The target was a Microbacteriaceae protein containing a methylated-DNA-[protein]-cysteine S-methyltransferase DNA binding domain, and the binder was an antibody Fv.

Target sequence: MDEDFIEGVHAVVEGVPPGHVIAYSQVAALIGSRSARGVGRVMRYYGSALPWWRVVRSDGVVPAERAARAAAHYDAEGTPYTVTANGLRLGRAAFTD

Starting antibody: VH: EVQLQQSGPELVKPGASVKMSCKASGYTFAARQMHWVKQKPGQGLEWIGYINPAFDDTKYNEKFKGKATLTSDKSSSTAYMELSSLASEDSAVYYCARRGSGRRFDYWGQGTLVTVSA VL: NIMMTQSPSSLAVSAGEKVTMSCKSSQSLFDSLYKKNLLAWYQQKPGQSPKLLIYWASTRYSGVPDRFTGSGSGTDFTLTISSVQAEDLAVYYCHQSLDDYTFGGGTKLEIK

Backbone model:
Amino acid sequence: MDEDFIEGVHAVVEGVPPGHVIAYSQVAALIGSRSARGVGRVMRYYGSALPWWRVVRSDGVVPAERAARAAAHYDAEGTPYTVTANGLRLGRAAFTD
Amino acid sequence: EVQLQQSGPELVKPGASVKMSCKASGYTFAARQMHWVKQKPGQGLEWIGYINPAFDDTKYNEKFKGKATLTSDKSSSTAYMELSSLASEDSAVYYCARRGSGRRFDYWGQGTLVTVSA
Amino acid sequence: NIMMTQSPSSLAVSAGEKVTMSCKSSQSLFDSLYKKNLLAWYQQKPGQSPKLLIYWASTRYSGVPDRFTGSGSGTDFTLTISSVQAEDLAVYYCHQSLDDYTFGGGTKLEIK
Repeated sequence: MDEDFIEGVHAVVEGVPPGHVIAYSQVAALIGSRSARGVGRVMRYYGSALPWWRVVRSDGVVPAERAARAAAHYDAEGTPYTVTANGLRLGRAAFTD
Repeated sequence: EVQLQQSGPELVKPGASVKMSCKASGYTFAARQMHWVKQKPGQGLEWIGYINPAFDDTKYNEKFKGKATLTSDKSSSTAYMELSSLASEDSAVYYCARRGSGRRFDYWGQGTLVTVSA
Repeated sequence: NIMMTQSPSSLAVSAGEKVTMSCKSSQSLFDSLYKKNLLAWYQQKPGQSPKLLIYWASTRYSGVPDRFTGSGSGTDFTLTISSVQAEDLAVYYCHQSLDDYTFGGGTKLEIK
């Protein structure tokens, strides 16, 4: 993985304020990439130190397997979300854009 | 090739303000933190703060809050620092430096000399 | 705020000699998330901008000669030049990037 791409993802994610989230595709766009999938790989393999709960799908869906851990962070930060049958969902009010 | 080109030297009077620039090329400007560092003549390096153009988020060394203001212009790939209420202790070389992987300052500008003189 | 203290403030050695300089931080620089000490060393030759030598305490930056070695962890760090050359005339700064990006006061190296 390109170190400049990794740093770009880290710097953008570090800048996401508490109480807000950003889409994988938006992180990619901000660093001049079209690779939302690459952002996901950085978060998976290089992002354990990052606020991973602040990076979500553009539809706001957080799957059930991560929902409880993510919700704990959202509660602590005041991030608005809705509980769903399949996990939880972040509405537009939570997105930085 | 990554390059950081800083604006030329400034001779200014006490009480004035100065705005200097750091033009970046050779990488994606928008998502990299740009840091600023002060060096008084014959003295060491002192961190001022950073801006990340992606969100225009900034962080300042407490010592420089109210003295330095960091901005950026993504369309020109340029970071700016404005110093206000200049005094003799502000006479220094000011560097811009990019944060790279590992939180290292891997590329530095050539420095902007600011001289505050009556 | 993390304080960084370098010693000695200056030294002079003959070419070919081994040089060791110290950097100490007021708190540990180990970051459990990165699993690295967030300590870097910069070289500043007269009239030039600083240049990165070492990051993560012991990793040489690209193009840096093997004679430069970083070591240490936690609060105590060392830069070693195994055989000093004339072009190594510079001030050497340590730097922490865990919080507030603090520089040490520098160690000036002169070559006799």

The modelled site was mostly helical. It combined an acidic stretch (Glu3, Asp4, Glu7 and Glu14), a nonpolar patch around Val12, Gly15, Val16, Leu30 and Ile31, and a region near Tyr46 and Ala49. The heavy chain covered the acidic and nonpolar areas, while the light chain reached Ala49.

All structures and binding effects described here were computed and would need to be confirmed by experiment. Antibody residues are labelled heavy or light and numbered sequentially along each chain; unlabelled residues belong to the target. Each variant was made from and compared with the reference, the best design up to that point.

## Variant 1: heavy F55I

Heavy Phe55 in CDR-H2 lay against Val12, Gly15, Val16, Ile22 and Leu30. With the mutation F55I, the antibody was predicted to bind more weakly, and the reference stayed as it was. The isoleucine touched only Gly15, suggesting that a smaller, branched side chain could not cover the nonpolar patch as the ring had.

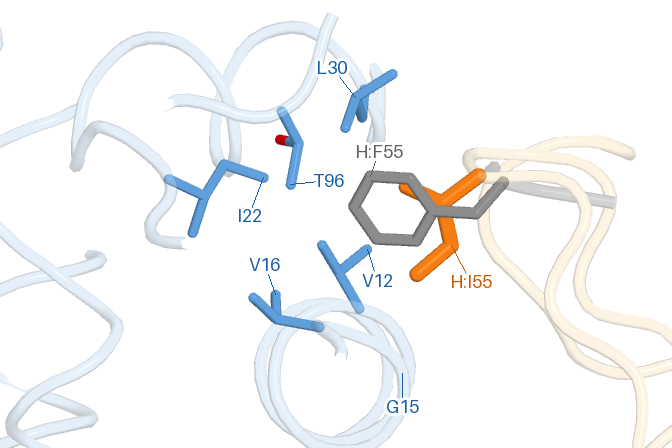
Heavy F55I, with the old side chain in gray, the new one in orange, and target residues including Val12, Gly15 and Leu30 in blue. In every panel, a dashed line is a polar contact in that particular model; some don't hold up in repeat predictions, and the text doesn't count them.

## Variant 2: heavy F55Y

F55Y added a hydroxyl to the same heavy-chain ring on the nonpolar patch. This variant came out behind in the prediction and was set aside. Tyrosine kept Val12, Gly15 and Val16 but lost Ile22 and Leu30, possibly because its polar tip fitted poorly among hydrocarbon side chains.

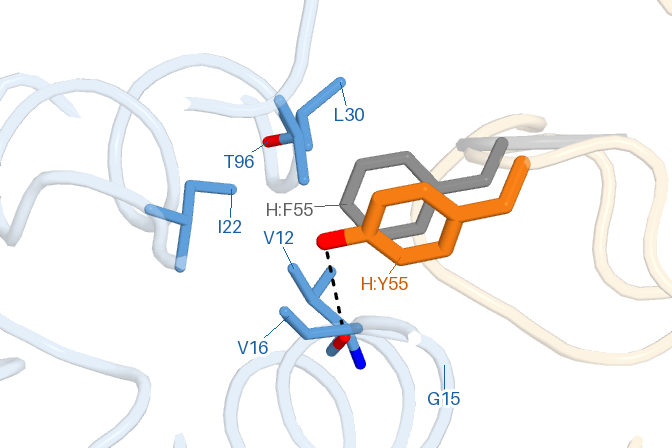
Heavy F55Y beside target Val12, Gly15, Val16, Ile22 and Leu30.

## Variant 3: heavy D57Y

Heavy Asp57 in CDR-H2 only grazed Gly15. Replacing it through D57Y was predicted to destabilize the complex, so the aspartate stayed. The tyrosine rested on Gly15, as heavy Asn52 now did, while heavy Thr28 lost Ile31. The added packing brought no net benefit, and the contacts did not clearly show why.

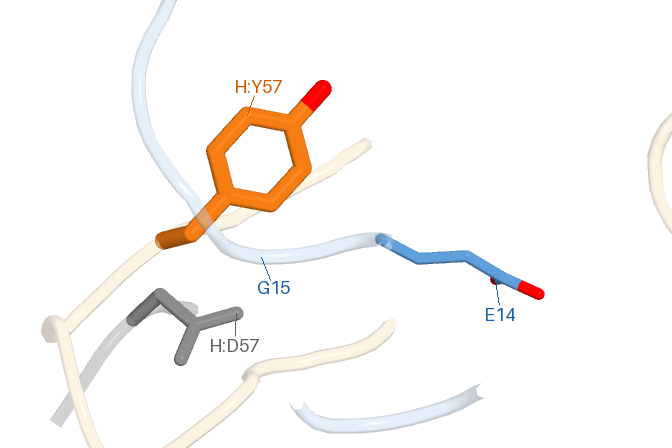
Heavy D57Y with target Glu14 and Gly15.

## Variant 4: heavy T28N

The CDR-H1 mutation T28N replaced heavy Thr28, which leaned on Ile31. The variant was predicted to bind more tightly and became the reference.

Heavy Asn28 hydrogen-bonded to the Ile31 backbone and lay against Asp4, to which its own backbone also formed a hydrogen bond. Nearby, heavy Ala31 traded Ile31 for Asp4 and gained a backbone-to-backbone bond with Gly8, although heavy Arg32 lost its bond to the Asp4 backbone. An amide is well suited to pairing with exposed backbone, and the new polar contacts may have seated the loop better.

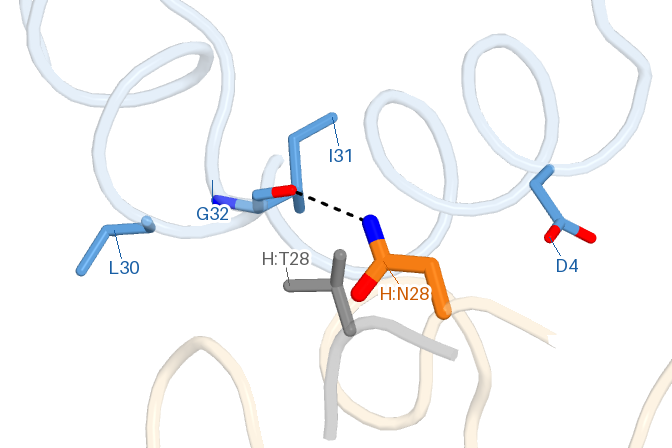
Heavy T28N among target Asp4, Leu30, Ile31 and Gly32.

## Variant 5: light D100G

Light Asp100 in CDR-L3 had no persistent contact with the target, and D100G removed its side chain. Predicted binding was essentially unchanged, and the mutation was not carried forward. The glycine also stayed clear of the target. Light Tyr34 gained a hydrogen bond to His10 and CDR-H1 partly returned to its starting contacts, but the acidic side chain itself appeared to matter little.

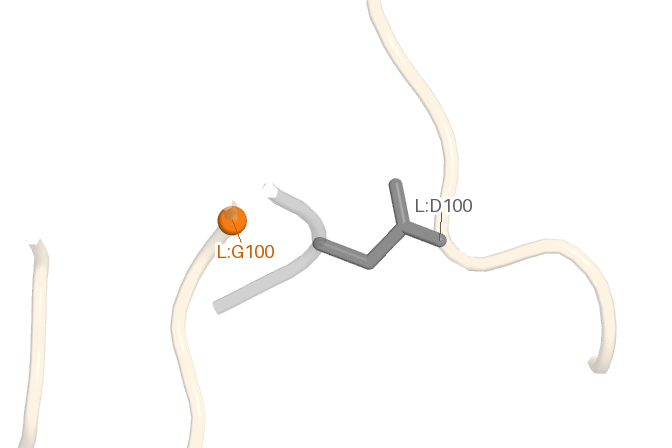
Light D100G, with no target residue near enough to be shown.

## Variant 6: heavy A54V

A54V enlarged heavy Ala54, a CDR-H2 residue in contact with Leu30. The resulting antibody was predicted to bind worse and was dropped. Valine reached Val12 as well as Leu30, but the backbone hydrogen bonds from heavy Asn28 to Asp4 and heavy Ala31 to Gly8 disappeared. Light D100G had lost those bonds without penalty, so crowding by the branched side chain was a possible alternative cause.

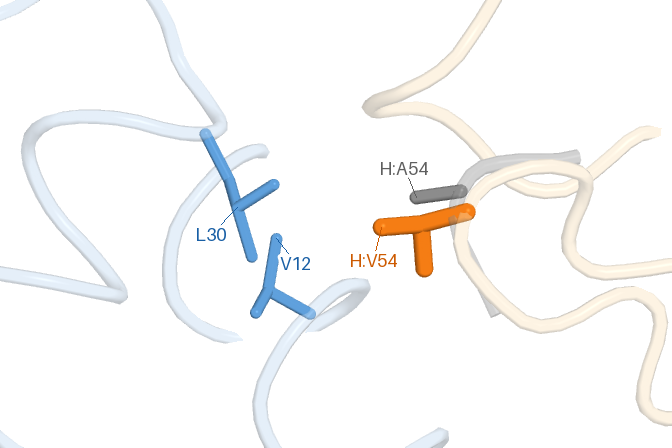
Heavy A54V near target Val12 and Leu30, with the previous antibody overlaid on the new pose.

## Variant 7: light Y34I

In CDR-L1, light Tyr34 sat against Ala49. The Y34I variant came out behind the reference in the prediction, and tyrosine was retained. Isoleucine made no lasting contact with the target, probably because it lacked the reach of the aromatic ring. Across the interface, heavy Asn28 exchanged its bonds to Asp4 and Ile31 for a bond to the Leu30 backbone.

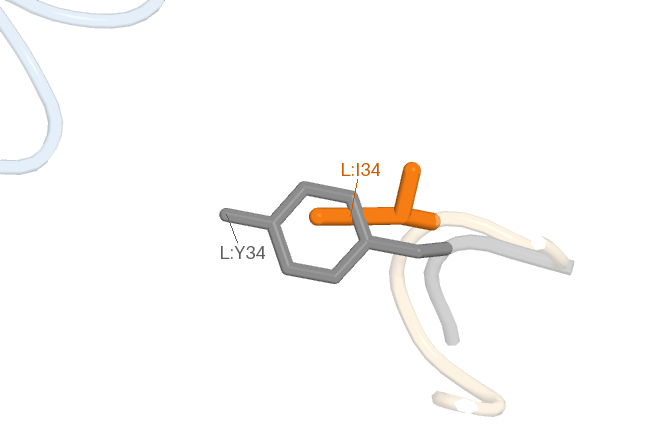
Light Y34I, with the previous antibody overlaid on the new pose and no target residue close enough to draw.

## Variant 8: heavy N52Y

Heavy Asn52 in CDR-H2 touched Ala11 and hydrogen-bonded to its backbone. N52Y was predicted to destabilize the complex and was not kept. The tyrosine bonded to the Val12 backbone and lay on Gly15, while the antibody shifted on the target and CDR-H1 rearranged its contacts. The ring was probably too large for a place where asparagine had fitted close to the helix.

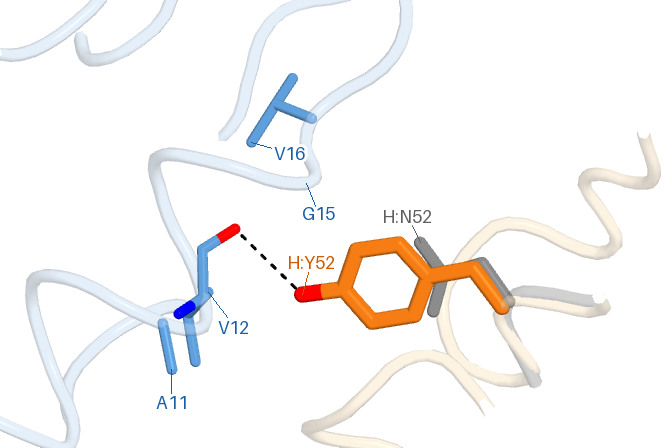
Heavy N52Y with target Ala11, Val12, Gly15 and Val16, the previous antibody being superimposed on the new pose.

## Variant 9: heavy Y27N

Heavy Tyr27 in CDR-H1 made only glancing contact with Asp4. With Y27N, the antibody was predicted to bind better, and this mutation joined heavy T28N in the reference.

The new asparagine had no stable partner on the target. Heavy Arg32 regained its bond to the Asp4 backbone and met Gly8, heavy Ala31 returned to Ile31, and heavy Asn28 lost its backbone bond to Asp4. Removing the ring may have let the loop settle, but similar rearrangements had occurred without benefit in variants 5 and 6, leaving the cause uncertain.

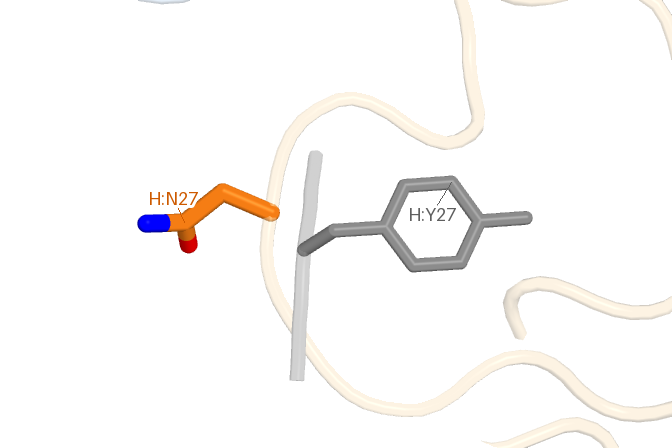
Heavy Y27N, with the previous antibody superimposed on the new pose and no target residue within drawing range.

## Variant 10: light L38Y

L38Y placed an aromatic ring in CDR-L1, where light Leu38 had made no consistent target contact. The mutation was predicted to stabilize the complex and was added to the reference.

Light Tyr38 did not engage the target either. However, light Tyr34 gained contact with Tyr46, heavy Phe55 with Pro17, and heavy Arg99 with Glu7. Losses included the salt bridge from heavy Arg103 to Glu14 and the contact of heavy Phe55 with Val12. The benefit was presumably indirect, perhaps arising from support of the neighbouring loops.

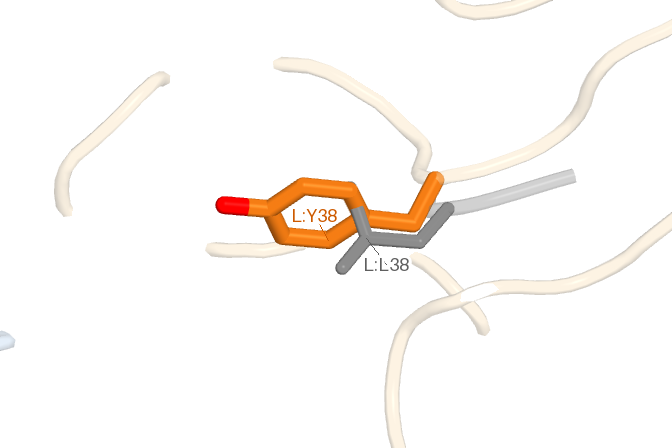
Light L38Y, with no target residue close enough to appear.

## Variant 11: heavy R32Y

Heavy Arg32 in CDR-H1 formed a salt bridge with Asp4, hydrogen-bonded to its backbone and rested on Gly8. The R32Y variant was predicted to bind more weakly and was discarded. Tyrosine touched Ala11 instead, the antibody changed position, and the hydrogen bonds from heavy Gln33 to Glu14 and heavy Asn52 to Ala11 were lost. A neutral ring apparently could not replace the hold of arginine on Asp4.

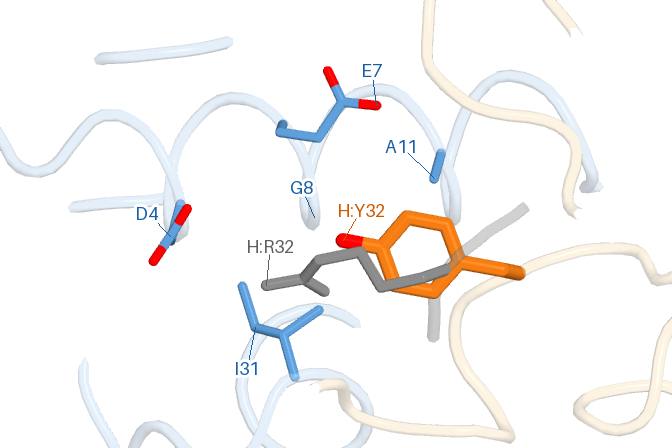
Heavy R32Y among target Asp4, Glu7, Gly8, Ala11 and Ile31.

## Variant 12: heavy R32K

R32K exchanged the same heavy-chain arginine, the partner of Asp4 and Gly8, for another positively charged residue. In the prediction this variant came out behind, leaving the reference unchanged. Lysine formed no steady contact, and the salt bridge from heavy Arg98 to Asp4 also disappeared. Charge alone thus seemed insufficient, and the position probably needed the reach and hydrogen-bonding geometry of the guanidinium group.

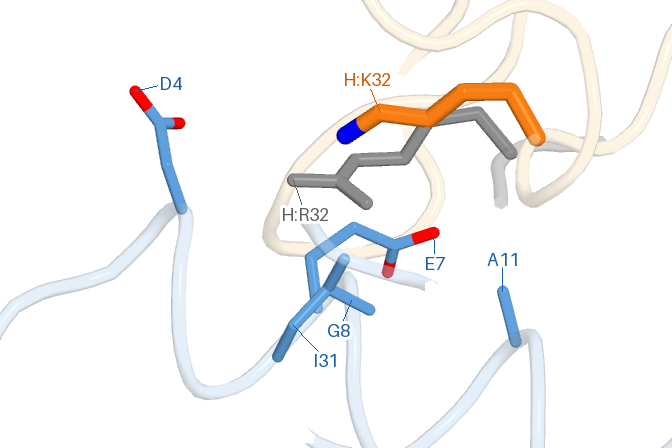
Heavy R32K with target Asp4, Glu7, Gly8, Ala11 and Ile31.

## Variant 13: heavy F55Y

F55Y was tested on the updated reference, in which heavy Phe55 contacted Gly15, Val16, Pro17 and Thr96. The variant was predicted to bind worse, and phenylalanine remained. Tyrosine kept Gly15 but otherwise moved to Val12 and Leu30, while light Leu33 lost Tyr46 and Ala49. Heavy Arg103 recovered its salt bridge with Glu14, evidently without compensating. The hydroxyl appeared to suit this nonpolar surface poorly in either background.

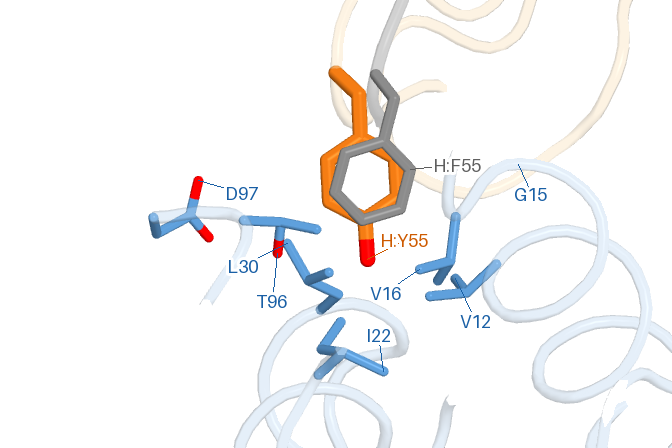
Heavy F55Y with target residues including Val12, Gly15, Val16, Leu30 and Thr96.

## Variant 14: heavy R32G

R32G removed the side chain with which heavy Arg32 engaged Asp4 and Gly8. This antibody was predicted to bind far more weakly and was not adopted. It could not be placed reliably on the target, so no new contacts could be assigned. Loss of the Asp4 interactions, perhaps compounded by a more flexible loop, was a plausible cause.

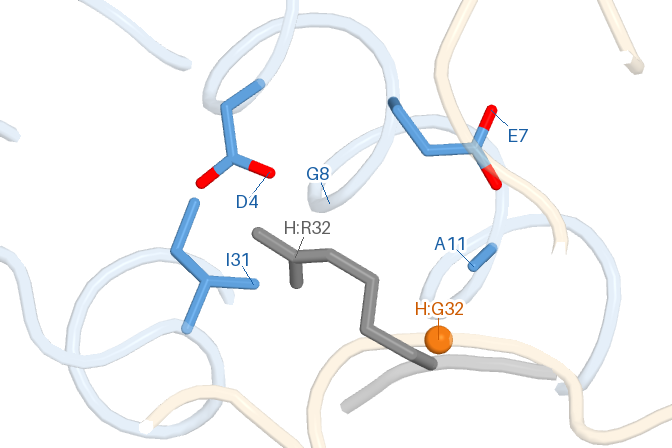
Heavy R32G overlaid on the reference pose, with target Asp4, Glu7, Gly8, Ala11 and Ile31.

## Variant 15: light L33V

Light Leu33 in CDR-L1 lay against Tyr46 and Ala49, and L33V shortened it. The variant came out about level in the prediction, so the reference kept leucine. Valine preserved the same contacts, suggesting that a somewhat smaller aliphatic side chain was adequate here.

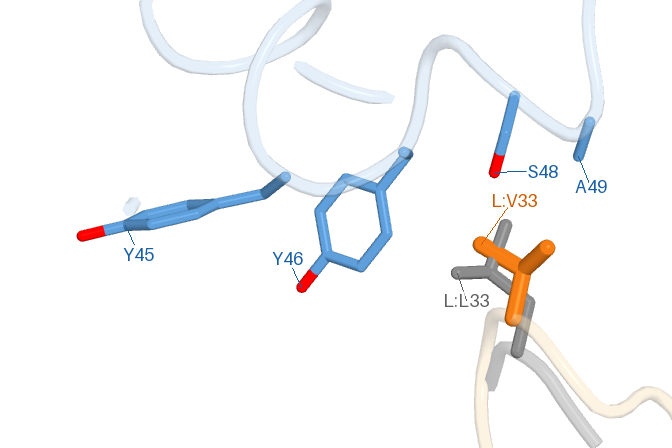
Light L33V beside target Tyr45, Tyr46, Ser48 and Ala49.

## Final design and preferences of the site

The best design carried heavy Y27N, heavy T28N and light L38Y. It was predicted to bind far better than the starting antibody, and its interface was modelled with confidence.

Final antibody: VH: EVQLQQSGPELVKPGASVKMSCKASGNNFAARQMHWVKQKPGQGLEWIGYINPAFDDTKYNEKFKGKATLTSDKSSSTAYMELSSLASEDSAVYYCARRGSGRRFDYWGQGTLVTVSA VL: NIMMTQSPSSLAVSAGEKVTMSCKSSQSLFDSLYKKNYLAWYQQKPGQSPKLLIYWASTRYSGVPDRFTGSGSGTDFTLTISSVQAEDLAVYYCHQSLDDYTFGGGTKLEIK

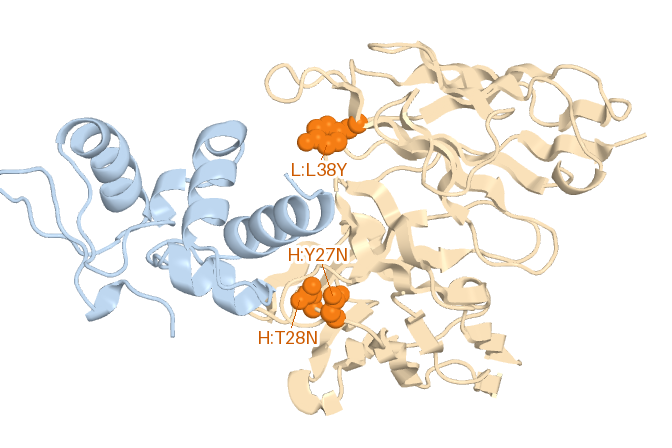
The final complex, with the target in pale blue, the antibody in pale orange and the side chains that differ from the start as orange spheres.

The predictions favored a binder that met the acidic helix with arginines. Heavy Arg32 and heavy Arg98 paired with Asp4, heavy Arg99 with Glu7 and Glu14, and heavy Arg104 with Glu3. Of these, only heavy Arg32 was varied, and even lysine could not replace it. On and beside the nonpolar patch, the preferred residues were phenylalanine at heavy 55, a small alanine at heavy 54 and a compact asparagine at heavy 52 that bonded to the Ala11 backbone. Light 34 favored a tyrosine able to reach His10 and Tyr46, whereas light 33 accepted leucine or valine.

The predicted gains came from asparagines at heavy 27 and 28 and tyrosine at light 38. None held a steady target contact in the final model, so they may have helped by positioning the residues that did. The predictions argued against replacing heavy Arg32 or light Tyr34, shrinking or hydroxylating heavy Phe55, and adding bulk at heavy 52, 54 or 57, even where the larger side chain made a new contact.